# Minibinder variants against NADH-quinone oxidoreductase subunit E

A binder at this site has to cover nonpolar side chains while offering partners to nearby polar groups that would otherwise hydrogen-bond with water. The target is bacterial NADH-quinone oxidoreductase subunit E, part of NADH dehydrogenase (ubiquinone). An 85-residue minibinder meets its helices and loops through helices 2 and 3. Nothing here has been made or tested; all structures and binding effects are predictions.

Target sequence: MPFSVELREKINQIISKSETRQSALIPTLHAVQREYGWLPNECMSEVAEILDIPPASVQNVATFYTMFFTKPVGKHVIWLCRTLSCALRGAEHVEHYLSEKLGIHTGETTTDGKITLLEAECLASCGTAPAMLVDDELYENLTRKKIDELIEKLKKD

Starting binder: GIRNYARREVAKYSSFEEKRAALKRVVRSQERKAAAYTDRQIMRILNDSSLSESEKKRRIKEVRAEFAEAIENIDQEFFFVLLEQ

Predicted structure:
């Protein structure tokens, strides 16, 4: 699968900053996933070719790290903290509310393909809990009202 | 350093799947440590009565940027160990 000129230029920049072509792999996978939303096999094959890394090694790395998606995900990804500290500050109430409102459990995607709900080990946000990460943006001090407004925005996007 | 620690933990096992699982445990442990450190710094900032609200927001943003960098570094440090398997 051919990458855009912009993505190719970003990958070249990553390679130039890396000690080896192998050490460019993780940042390259991040750049590709940011563009495509996930890592299709065709994209992983192209990365392997560009970096001169065995395709099996790319697959091994992509499936090892939880932040890489080797299956399709929704347009927006919500990460919920599951640590005890966040639970004590109401994170479990947020998880329950989101599941009911979206009609899905963690690990699932809404039927309109807009929102995937995932669990994260920790968001480093217990001091501002309840919190969640939506794509790359942290939302803090959540209330039901804030959640409702955000979900409506994500569904329109 | 941390790569050598990971290599020693992985070396305790002979199968690829066991080595991969051991490496996952090491990575998750390091990420938890980074998150715990970050939470402590944020709590210290939030509790510092000498800081204005705007200064607290600025300092927390910086601490979170450091956390993101720490996670990236952890992932990159253990990448070479993963490829050796």

Each candidate mutates the incumbent, the best binder so far, and is compared with it.

## 1. F78T

Binder F78, on helix 3, only grazes target Y65. With threonine there, the modelled interaction gets much stronger, and this candidate becomes the incumbent. T78 hydrogen-bonds to target Y65, so a small polar side chain probably makes better use of the tyrosine than a bulky ring at the edge of contact.

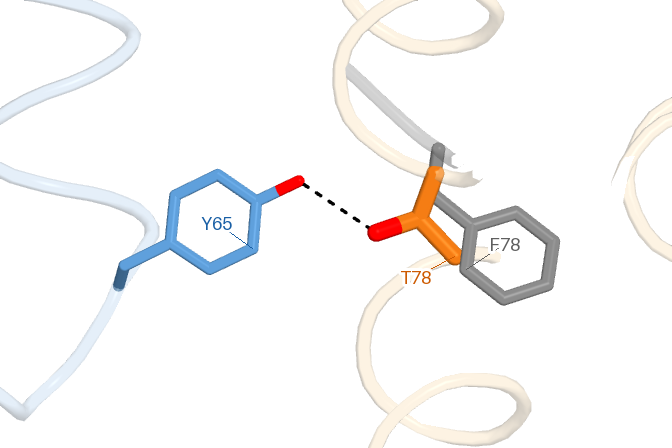
F78T beside target Y65, with the old side chain gray, the new one orange and the target blue. Dashes in these pictures mark polar contacts in a single prediction; the discussion ignores those that don't recur across predictions.

## 2. R20E and D39M

On helix 2, binder R20 hydrogen-bonds to target N60 and T63 and rests on F64. Binder D39 touches target A124 and C126 and hydrogen-bonds to the backbone of S125 and C126. The pair is predicted to be very harmful and is dropped. Both replacements keep the packing but lose the hydrogen bonds, a likely cause that cannot be apportioned between them.

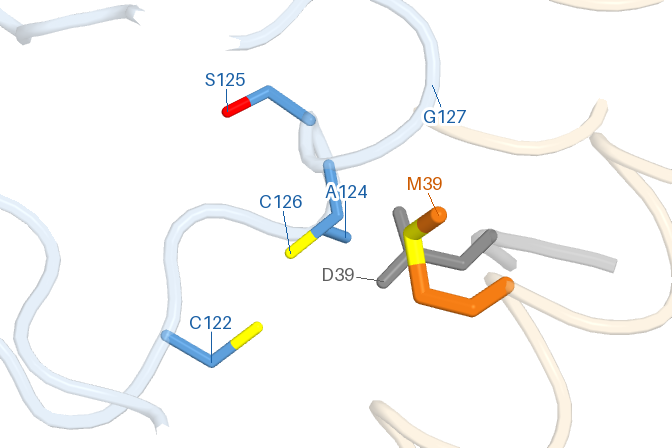
D39M with target C122 and A124 through G127.

## 3. F67W

Binder F67, on helix 3, lies against target A124. Tryptophan is predicted to be neutral, so the incumbent stays. The larger ring also reaches target L123, while binder D39 trades its backbone bond to target S125 for one to G127. The extra surface seems to add little.

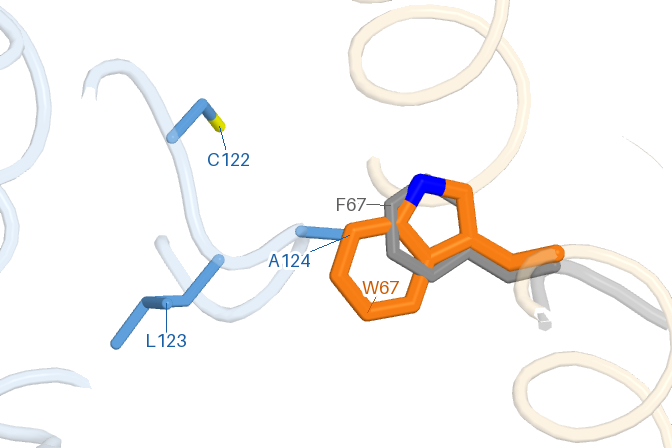
F67W near target C122, L123 and A124.

## 4. K24R

Binder K24, on helix 2, leans on target F64. The candidate ranks about the same and is not retained. Arginine contacts the same ring, presumably because both residues offer a hydrocarbon stalk.

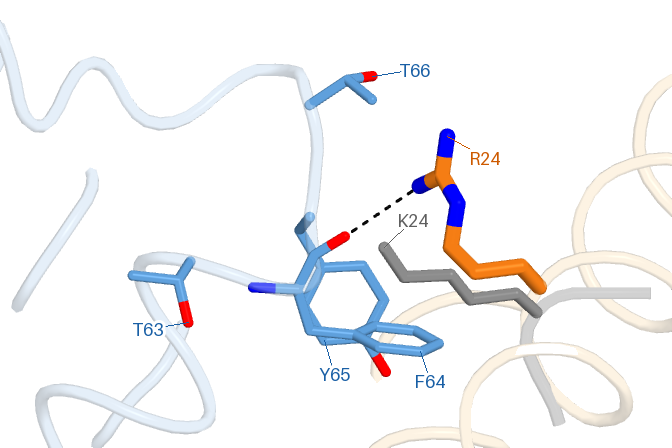
K24R alongside target T63 through T66.

## 5. K24F and A35L

Binder K24 contacts target F64, and binder A35, further along helix 2, sits against target C122 and A124. This candidate is expected to be a much weaker binder and is set aside. Both replacements keep their partners, and F24 adds target T66, but the binder shifts and its R20 loses its hydrogen bonds. Added bulk at either position may displace the helix.

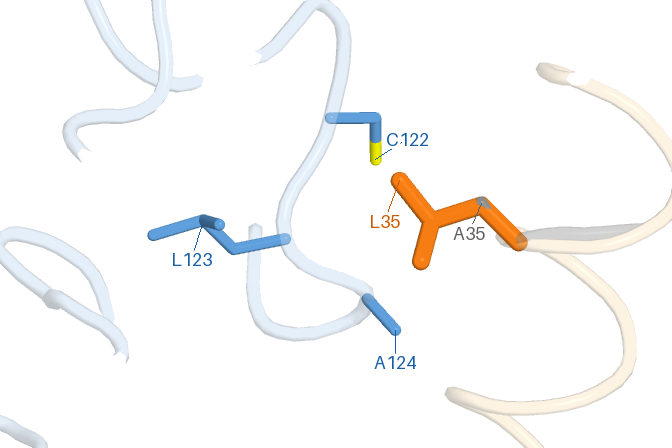
A35L by target C122 through A124, with the old binder superposed on the new pose.

## 6. D39W

Binder D39 rests on the target's A124–C126 stretch, bonding to the backbone of S125 and C126. Tryptophan ranks worse, and aspartate stays. W39 retains only contact with target C126. Its ring cannot accept hydrogen bonds as a carboxylate does, which plausibly explains the decline.

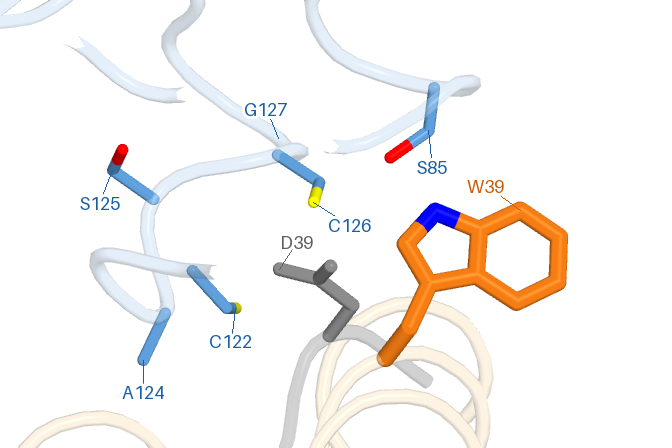
D39W among target S85, C122 and A124 through G127.

## 7. F16I and I60R

Binder F16, on helix 2, brushes target N60; binder I60, on helix 3, has no consistent target partner. Together the mutations are predicted to be beneficial, and both enter the incumbent. I16 makes no lasting contact, and R60 only just reaches target E140. Charge attraction may contribute, but these contacts explain little, and neither mutation can be credited alone.

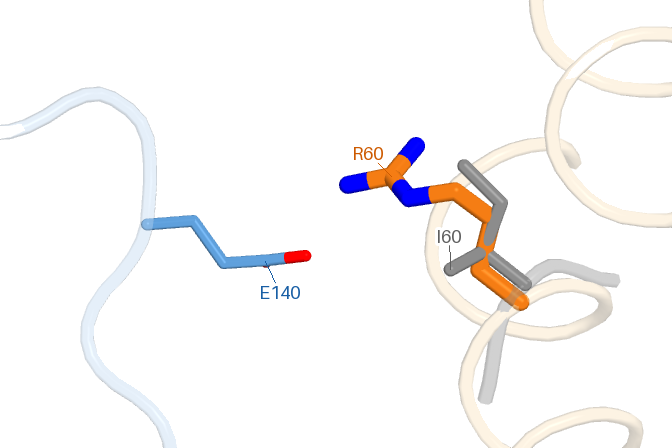
I60R and target E140.

## 8. L23F and F79Y

Binder L23, on helix 2, touches target F64. Binder F79, on helix 3, nestles among target Q22, L25, I26 and V61 and makes a backbone hydrogen bond to Y65. The modelled interaction gets weaker, leaving the incumbent unchanged. F23 still meets target F64, and Y79 adds bonds to the backbone of target Q22 and S23. However, binder R20 loses several contacts, which may outweigh those gains.

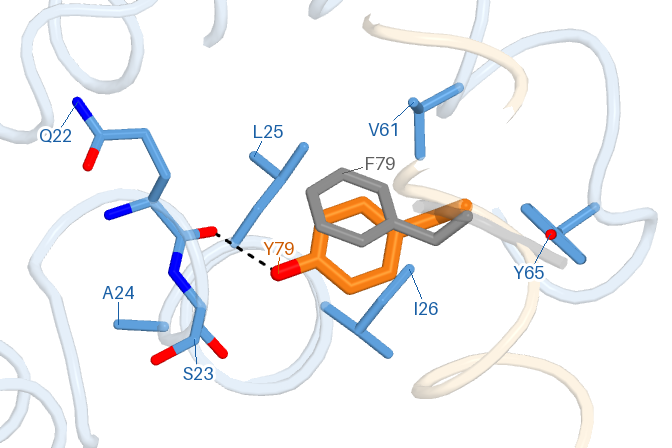
F79Y amid target Q22 through I26, V61 and Y65.

## 9. R20H and F79Y

Binder R20 engages target N60, T63 and F64, while binder F79 occupies the patch around target L25, I26 and V61. The combination is predicted to be deleterious and is discarded. Y79 bonds to the backbone of target Q22, but H20 merely skims target F64. Histidine is probably too short to reproduce arginine's hydrogen bonds, though tyrosine's own effect remains unresolved.

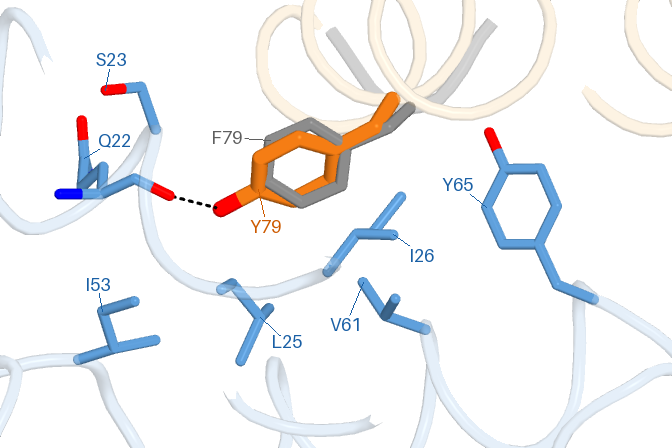
F79Y with target Q22, S23, L25, I26, V61 and Y65.

## 10. D39N

Binder D39 touches target A124 and bonds to the backbone of S125 and C126. Asparagine is predicted to be harmless, although the incumbent stands. N39 preserves both bonds and also rests on target C126. Set beside tryptophan, this suggests that compact shape and hydrogen bonding matter more here than charge.

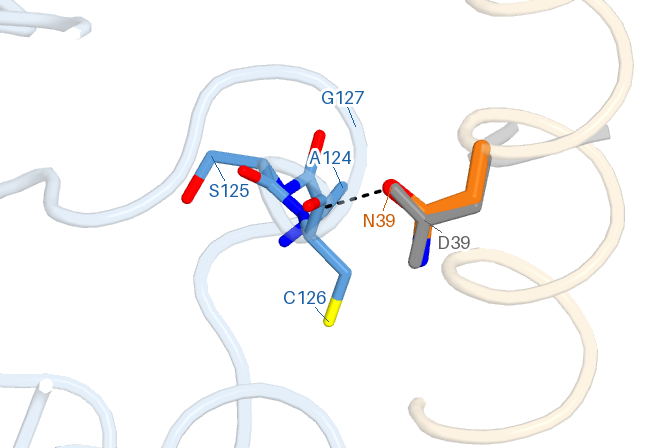
D39N at target A124 through G127.

## 11. L23F and K24M

Binder L23 and K24 both lie against target F64. The candidate ranks far worse and is not kept. Its placement on the target is too uncertain for contacts to explain why. Both candidates containing L23F fare poorly, hinting at crowding, but neither isolates that mutation.

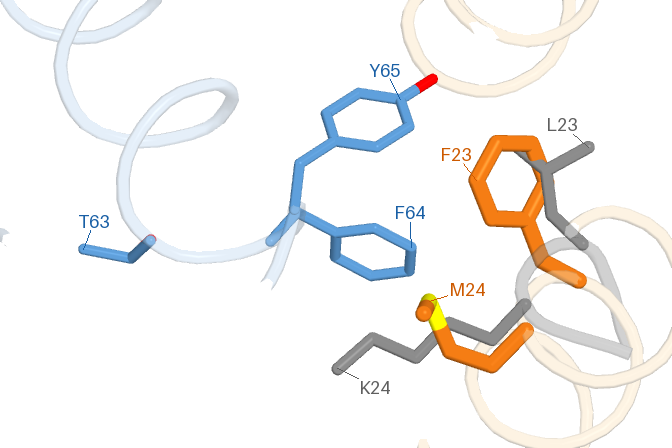
L23F and K24M near target T63, F64 and Y65.

## 12. F79M

Binder F79 presses on target Q22, L25, I26 and V61. The methionine variant is expected to be a stronger binder and takes over as incumbent. M79 contacts target L25, I26, V61 and Y65 and keeps the backbone bond to Y65, while binder L83 gains target S57 and V61. A flexible nonpolar chain may let this end of helix 3 settle more closely than a rigid ring does.

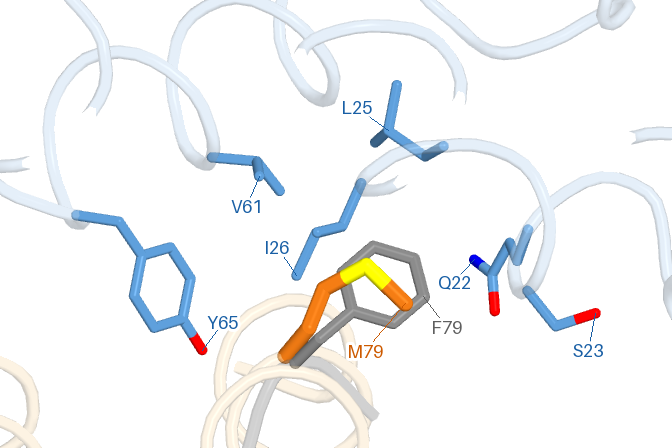
F79M surrounded by target Q22, S23, L25, I26, V61 and Y65.

## 13. L82K

Binder L82, on helix 3, covers target N60, V61 and F64. The modelled interaction gets far weaker, so leucine remains. K82 finds no stable target contact. The likely cost is lost hydrophobic packing, since lysine's charged tip is hard to bury against valine and phenylalanine.

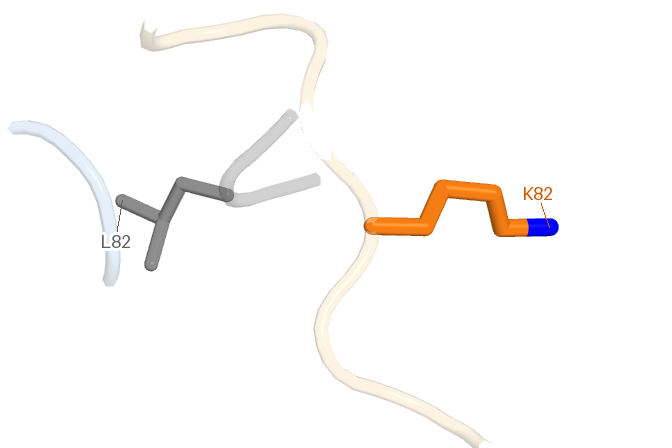
L82K, with the old binder overlaid on the new pose and no target residue near enough to draw.

## 14. Q76H

Binder Q76, on helix 3, touches target S23 and hydrogen-bonds to its backbone. The mutation is predicted to be neutral and is not carried forward. H76 keeps the packing without the bond, suggesting that this bond contributes little.

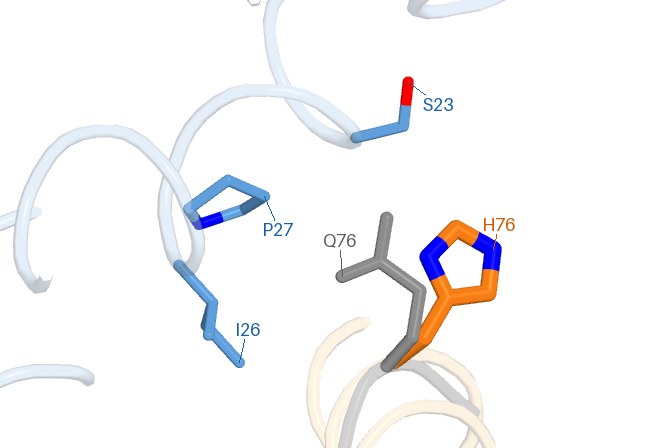
Q76H next to target S23, I26 and P27.

## 15. K24R and M43E

On helix 2, binder K24 meets target F64 and binder M43 meets target G127. The ranking hardly moves, and the incumbent holds. R24 maintains its contact, while E43 has no persistent partner, so packing at target G127 appears dispensable.

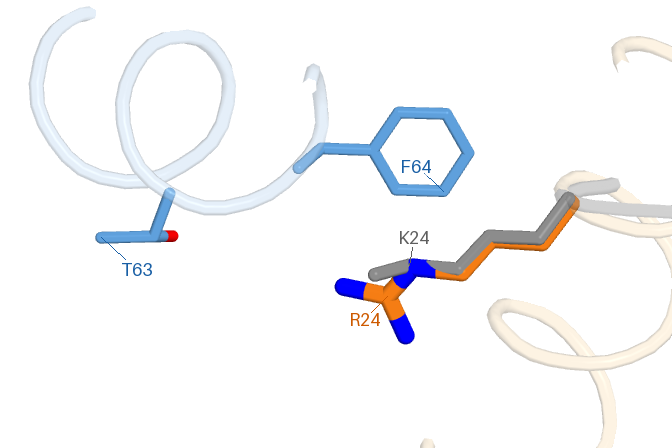
K24R beside target T63 and F64.

## The final design

Candidate 12 is the overall best. It carries F16I, I60R, F78T and F79M, ranks far better than the start, and has a confidently predicted interface.

Final binder: GIRNYARREVAKYSSIEEKRAALKRVVRSQERKAAAYTDRQIMRILNDSSLSESEKKRRRKEVRAEFAEAIENIDQETMFVLLEQ

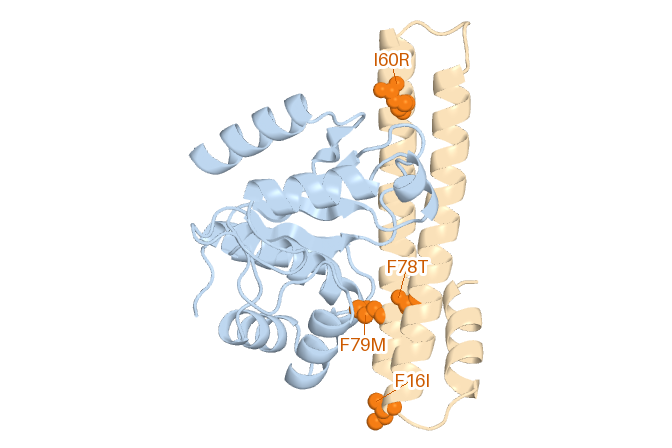
The final complex, with the target pale blue, the binder pale orange and side chains that differ from the start as orange spheres.

## What this target wants

The predictions favor nonpolar coverage of target L25, I26, V61 and F64, with flexible methionine at binder position 79 and leucine at 82. Beside them, they prefer a small hydrogen-bonding threonine at 78, facing target Y65.

At binder position 39, they favor aspartate or asparagine, bonding to the backbone of target S125 and C126. A long hydrogen-bond donor, arginine, appears preferred at binder position 20, reaching target N60 and T63, although that evidence comes from paired mutations. Binder I16 and R60 are likewise supported only together.

The binder tolerates K24R, F67W, Q76H and, alongside K24R, M43E, without predicted gain. The predictions argue against lysine at 82 and bulky nonpolar residues at 39 and, less certainly, against replacing R20 or placing larger hydrophobic groups at 23, 24 and 35.